The site on this target, a DUF6415 family natural product biosynthesis protein from Streptomyces, poses a problem of mixed chemistry. Its largely helical surface sets methionine and leucine among histidine, glutamine, arginines and aspartates, so a binder must cover nonpolar groups while accommodating charges of both signs.

Target sequence: MDWKQVYRSLDRLLGEDDHPQPTHIDHDAAEELAQRFRGAVMQLVHRGLRDDADRDPEAARLIALARELRDEELPSGAQQALGLLRRLGAVTVELVDRLESMGIIEGVSKC

The starting design, an 82-residue minibinder that faces the site with its strands: SAKRRRRRLRPGEDPAEVAKRIAEELLGVTLVEVLEEHENPERGRYVLEYEDENGNEVFIDAALSSSGILSVEAFVAPPPPQ

Modelled complex:
């Protein structure tokens, strides 16, 4: 997994520092970003389950939410698609943070 | 997206082998190399990773319930560029 590219995508999507969140996205870019976040979620969930992360209630909640959002079909409307991508991105960050705090993954988060 | 299947495990079946076969059927691939096999039968948890015939990584997350239902989730990810 190319985590640098995942974090670059998160920065662009969620708005970091002086860069506001985008207000539109074309369909092909949305599909590419969705696949990137779904791939990240799939690998985070896989590692979490390997190490029984769901023994922790917050990690269990995040894993369930990540699986649900991963499985949602990307809406055709640009604003609805951005909404799903932002939720996927947010759960990805939260899951990374939680799994790192549990010592299950290392060196993935961006400070 | 991940593909999912549930089925009842027959007596004597190995949950990891059944999960592997289900993943091959769901994804339409042949698994040719083991990358990781983590099995926790006490929790009914099987977290497996293989390489398919095209060199892609295949991730399998399977859970066996106390009632004998095996739930299998599998997905394919291309390897990172070299």
């Amino acid at each position: 997994m190319d985590w640098k590219q995942v974090y670059r995508s998160l920065d662009r999507l969620l708005g970091e520092d002086d860069h506001p969140q985008p207000t539109h996205i074309d369909h092909d870019a949305a599909e590419e970003l969705a696949q990137r976040f779904r791939g990240a979620v799939m690998q985070l969930v896989h590692r979490g389950l390997r190490d029984d992360a769901d023994r922790d209630p917050e990690a269990a909640r995040l894993i369930a939410l990540a699986r649900e959002l991963r499985d949602e079909e990307l809406p055709s409307g640009a604003q609805q698609a951005l909404g799903l991508l932002r939720r996927l991105g947010a759960v990805t960050v939260e899951l990374v943070d939680r799994l790192e705090s549990m010592g299950i993954i290392e060196g993935v988060s961006k400070c | 997206s991940a593909k999912r299947r549930r089925r009842r495990l027959r007596p004597g079946e190995d949950p990891a082998e059944v999960a592997k076969r289900i993943a091959e059927e769901l994804l339409g691939v042949t698994l040719v190399e083991v990358l990781e096999e983590h099995e926790n039968p006490e929790r009914g948890r099987y977290v497996l990773e293989y390489e398919d015939e095209n060199g892609n990584e295949v991730f399998i997350d399977a859970a066996l319930s106390s009632s004998g239902i095996l739930s299998v989730e599998a997905f394919v990810a291309p390897p990172p560029p070299q």

Every structure and every effect on binding described here is computed, not measured. Each variant is made from, and compared with, the best design so far, called the reference. Swaps always refer to the binder.

## Variant 1: E73R

E73R comes out far behind in the prediction. The original glutamate, on strand 5, forms salt bridges with target R67 and R70, whereas the variant has no reliable placement. Facing those arginines with another probably turns attraction into repulsion.

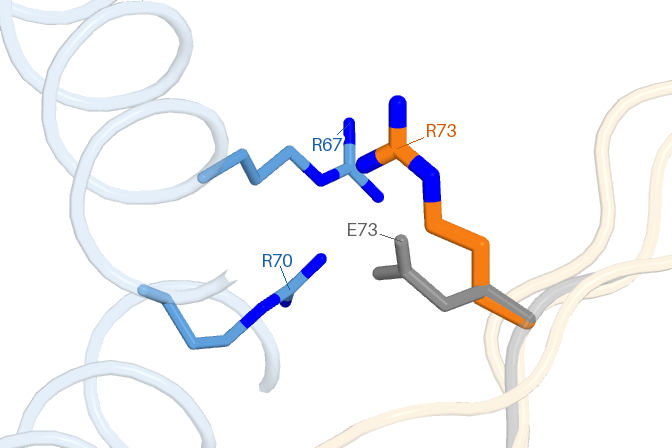
E73R overlaid on the earlier pose near target R67 and R70, with the old side chain gray, the new one orange and target residues blue. Only one of the repeated predictions is pictured each time, with dashes for its possible hydrogen bonds; some don't hold up in repeat predictions, and the text doesn't count them.

## Variant 2: R4K

R4K is superior by the score and becomes the reference. Either side chain on strand 1 pairs with target D71 while lying near the like charge of R70. Lysine may tolerate that neighbor better, but the contacts show no difference.

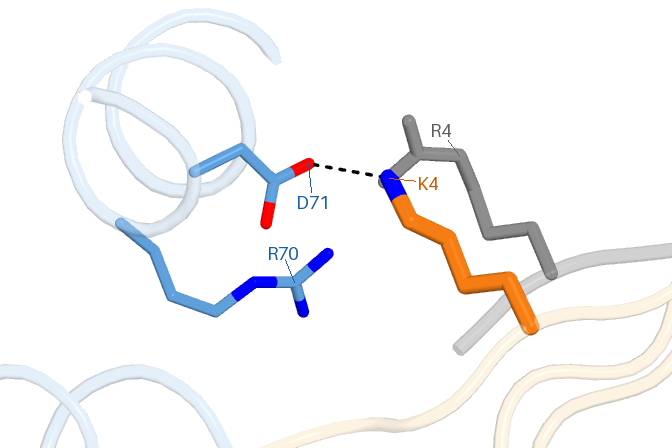
R4K beside target R70 and D71.

## Variant 3: D61N

With D61N, the design is expected to be a weaker binder. The neutral amide on strand 4 still hydrogen-bonds to target H46 and rests against L49, but loses the aspartate's packing against H46. That looser fit may be the cost, and the aspartate stays.

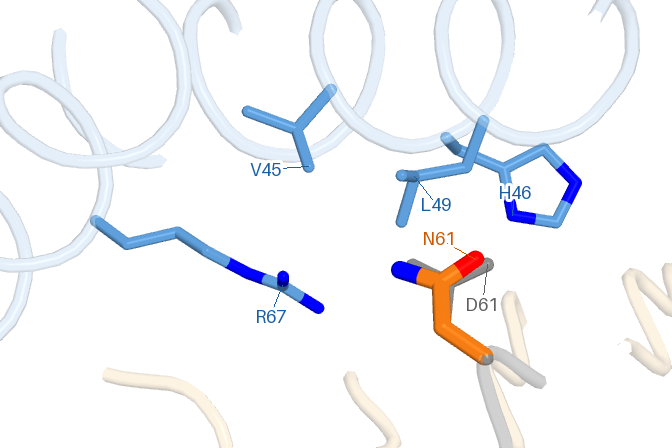
D61N with target V45, H46, L49 and R67.

## Variant 4: E57Q

E57Q comes out ahead in the prediction and is carried forward. The glutamate on strand 4 has no steady partner, while glutamine, which can both donate and accept hydrogen bonds, bonds to target Q43 and lies against it.

The pose also shifts. The backbone of binder A2 now bonds to target D71, and binder E49 engages target H46, while binder R45 and D61 slip off target L49. The gain may therefore extend beyond the new amide pair.

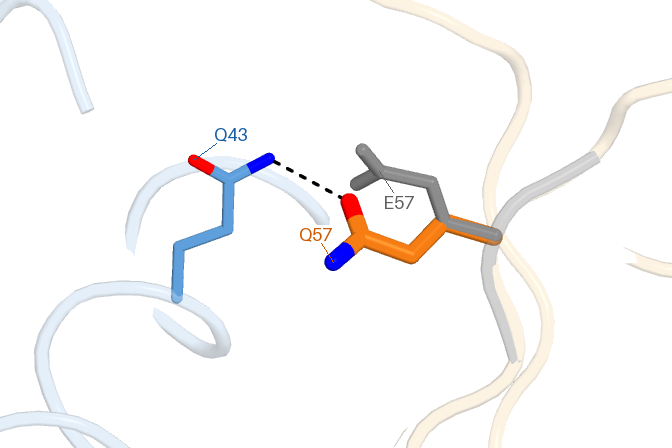
E57Q and target Q43, with the old binder overlaid on the new pose.

## Variant 5: H38F, E49Y, I60M, D61G

Together, H38F, E49Y, I60M and D61G are far inferior by the score, and no dependable complex emerges. In the reference, binder H38 bonds to the backbone of target R50, and binder E49 and D61 bond to target H46 while pairing with R50 and R67, respectively. Binder I60 is marginal to the interface. Dismantling this polar network is a plausible cause, though no single swap can be blamed.

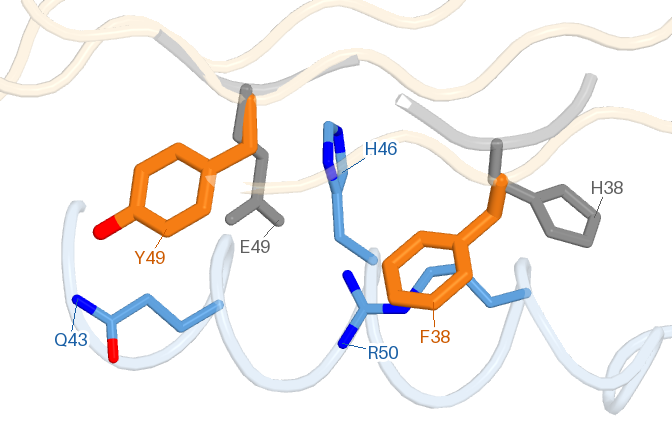
E49Y and H38F overlaid on the earlier pose, with target Q43, H46 and R50.

## Variant 6: K4R, V47L, I60L, F75W

The combination of K4R, V47L, I60L and F75W falls behind in the prediction. On strand 3, leucine 47 trades valine's contact with target H46 for L49, and binder E49 loses its salt bridge to target R50. Tryptophan adds target G39, while positions 4 and 60 keep their contacts. The set also undoes the favorable R4K, so the cost of the larger side chains is unclear.

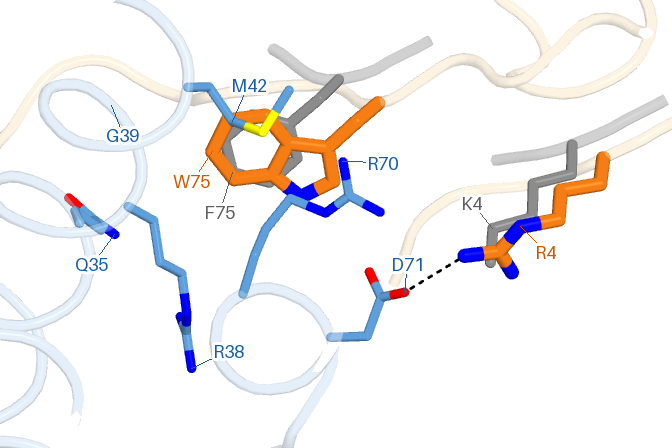
F75W and K4R with target R38, G39, M42, R70 and D71.

## Variant 7: S1D, V47H, F59L, E73K

A much weaker binder is expected from S1D, V47H, F59L and E73K, and its placement is uncertain. In the reference, binder S1 bonds to the backbone of target D71, and binder V47 and F59 both lean on target H46. Lysine 73 repeats the charge reversal opposite target R67 and R70, making it a suspect, although it is not isolated here.

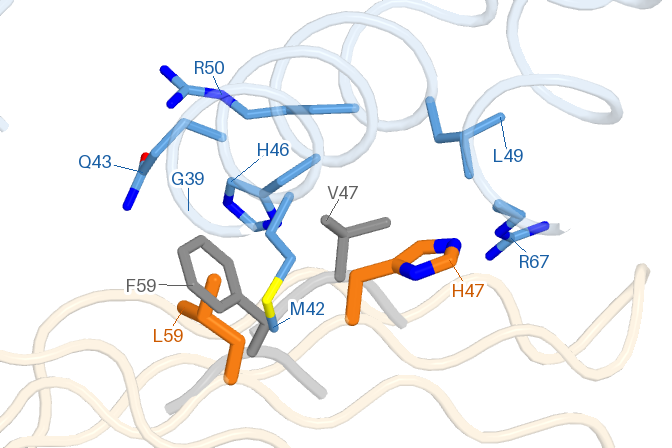
F59L and V47H with target M42, Q43, H46, L49 and R50.

## Variant 8: F75Y

F75Y is about level by the score, so the reference stands. The ring on strand 5 stays against target M42 and R70 but leaves R38. Neither that loss nor the added hydroxyl seems to matter much.

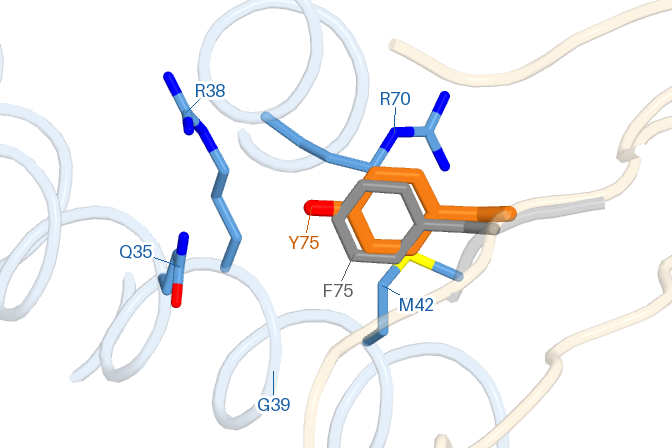
F75Y near target R38, M42 and R70.

## Variant 9: N40D, R43Y, F75L, A77I

N40D, R43Y, F75L and A77I leave the design far behind in the prediction, without a trustworthy pose. The swaps remove the salt bridge from binder loop residue R43 to target D52 and put an acid near that same aspartate. They also take the aromatic ring off target M42 and add bulk near Q35 and G39. Any of these could contribute.

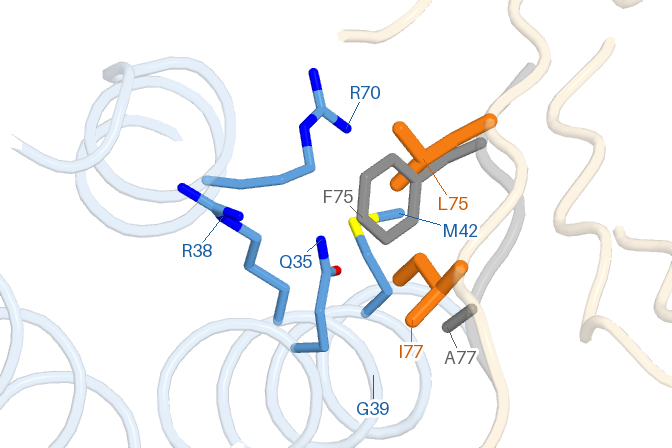
F75L and A77I with target Q35, R38, G39, M42 and R70.

## Variant 10: A2V, F59L, F75Y, A77Q

With A2V, F59L, F75Y and A77Q, the design is expected to be a stronger binder, and all four enter the reference. In the N-terminal loop, valine packs against target M42 and R70, where alanine offered a backbone bond to D71. Leucine 59 on strand 4 retains phenylalanine's partners, target M42, Q43 and H46. The ring at 75 leaves target R38 and R70 for G39 while holding M42, and position 77 remains peripheral.

Elsewhere, binder R45 gains packing and a hydrogen bond with target L49, and binder E49 releases target H46 and R50. Better nonpolar cover of the methionine is a reasonable reading, but the credit belongs to the set.

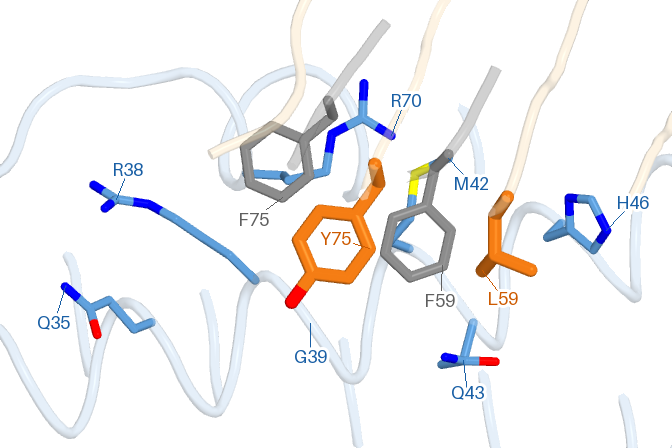
F59L and F75Y with target G39, M42, Q43, H46 and R70.

## Variant 11: Y75F

The reversion Y75F makes little difference to the prediction, and tyrosine stays. Both rings cover target G39 and M42. The hydroxyl again looks dispensable, suggesting that the previous gain comes from among the other three swaps.

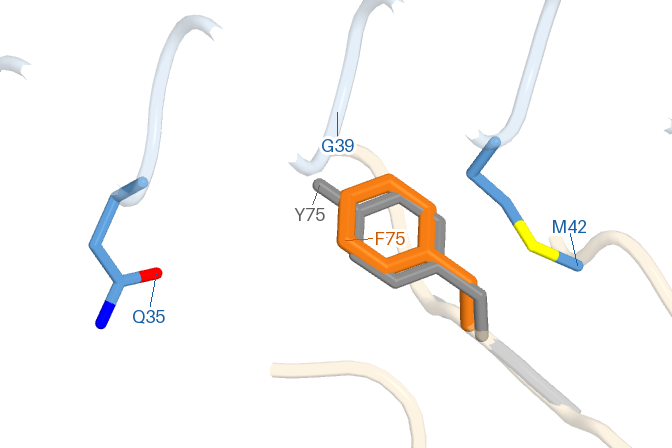
Y75F beside target Q35, G39 and M42.

## Variant 12: D61N

On this reference, D61N comes out roughly even in the prediction and is not adopted. Asparagine preserves the hydrogen bond to target H46 and the packing against both H46 and L49. Read alongside variant 3, this suggests that fit against the histidine matters more than the negative charge.

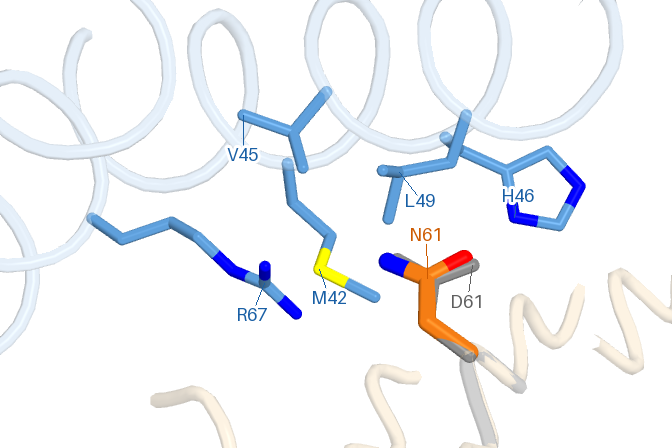
D61N among target M42, V45, H46, L49 and R67.

## Variant 13: K4S, R45W, L59I, E73R

By the score, K4S, R45W, L59I and E73R make a greatly inferior design. Serine loses the salt bridge to target D71, and tryptophan on strand 3 loses those to D52 and D54, while isoleucine keeps leucine's partners. In a shifted pose, arginine 73 pairs with target D71 but sits near R70, and glutamate's bridges are gone. The combined loss of charge pairs probably outweighs the new one.

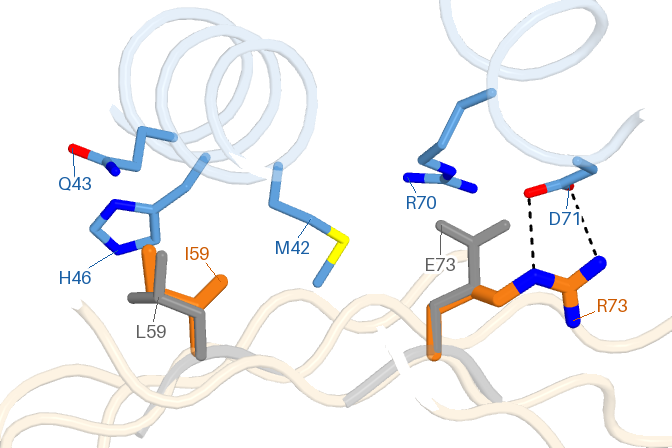
E73R and L59I with target M42, Q43, H46, R70 and D71, the old binder overlaid on the new pose.

## Variant 14: E73F

E73F alone is expected to give a far weaker binder. Phenylalanine lies against target M42, R70 and D71 but cannot replace the salt bridges to R67 and R70. The pose moves, and binder K4 loses target D71. Since a neutral ring also fares badly, the trouble at this position appears to involve lost attraction, beyond any repulsion.

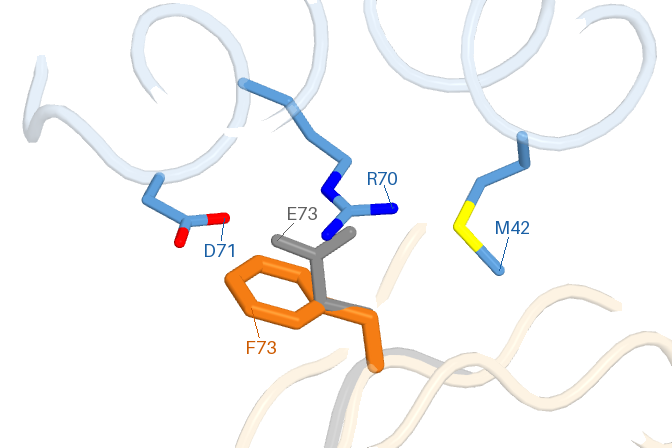
E73F with target M42, R70 and D71, the old binder overlaid on the new pose.

## Variant 15: V2W, I60T, D61Y, Y75W

The prediction puts V2W, I60T, D61Y and Y75W far behind. Tryptophan 2 leaves target M42 and reaches D71, tyrosine 61 loses target H46 altogether, and tryptophan 75 adds target R38. Position 60 still only grazes the target. The large rings may fit poorly, but their effects cannot be separated from the threonine's.

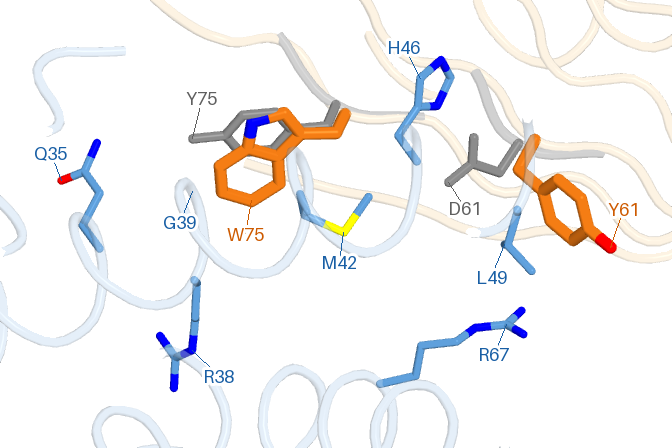
D61Y and Y75W with target R38, G39, M42, H46 and L49.

## Variant 16: L48V

L48V proves far inferior by the score. Either residue on strand 3 only brushes target H46, though binder R45 loses its hydrogen bond to the backbone of target L49. The contacts hardly explain so large a drop; leucine may support the binder's own packing.

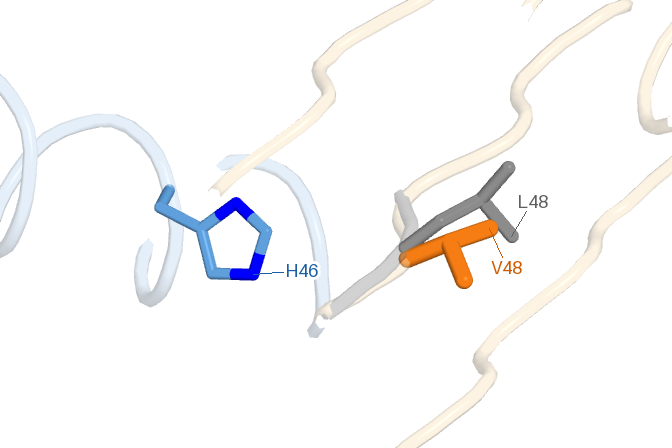
L48V near target H46.

## What this target wants

The best design is variant 10, which carries A2V, R4K, E57Q, F59L, F75Y and A77Q. It comes out far ahead of the start in the prediction, with a confidently modelled interface.

Final sequence: SVKKRRRRLRPGEDPAEVAKRIAEELLGVTLVEVLEEHENPERGRYVLEYEDENGNQVLIDAALSSSGILSVEAYVQPPPPQ

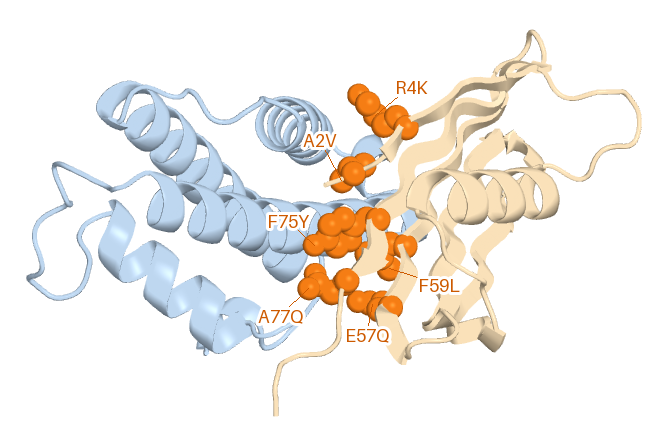
The final complex, with the target pale blue, the binder pale orange and side chains that differ from the start as orange spheres.

The predictions favor charges matched patch by patch. The clearest case is glutamate at binder position 73, facing target R67 and R70. Lysine is preferred to arginine at position 4, opposite target D71. The best design also keeps binder R43 and R45 against target D52 and D54, and binder E36 and H38 against target R50, though none of these is tested alone.

Between the charges, the favored design covers target M42, H46 and L49 with modest nonpolar side chains at binder positions 2, 47 and 59, plus phenylalanine or tyrosine at 75. Glutamine 57 supplies a hydrogen bond to target Q43, and aspartate 61 one to target H46, with asparagine an equal only in some settings.

The predictions argue against a positive or aromatic residue at binder position 73, and against shortening binder L48 despite its slight contact. Combinations that strip polar partners or introduce tryptophans also fare poorly.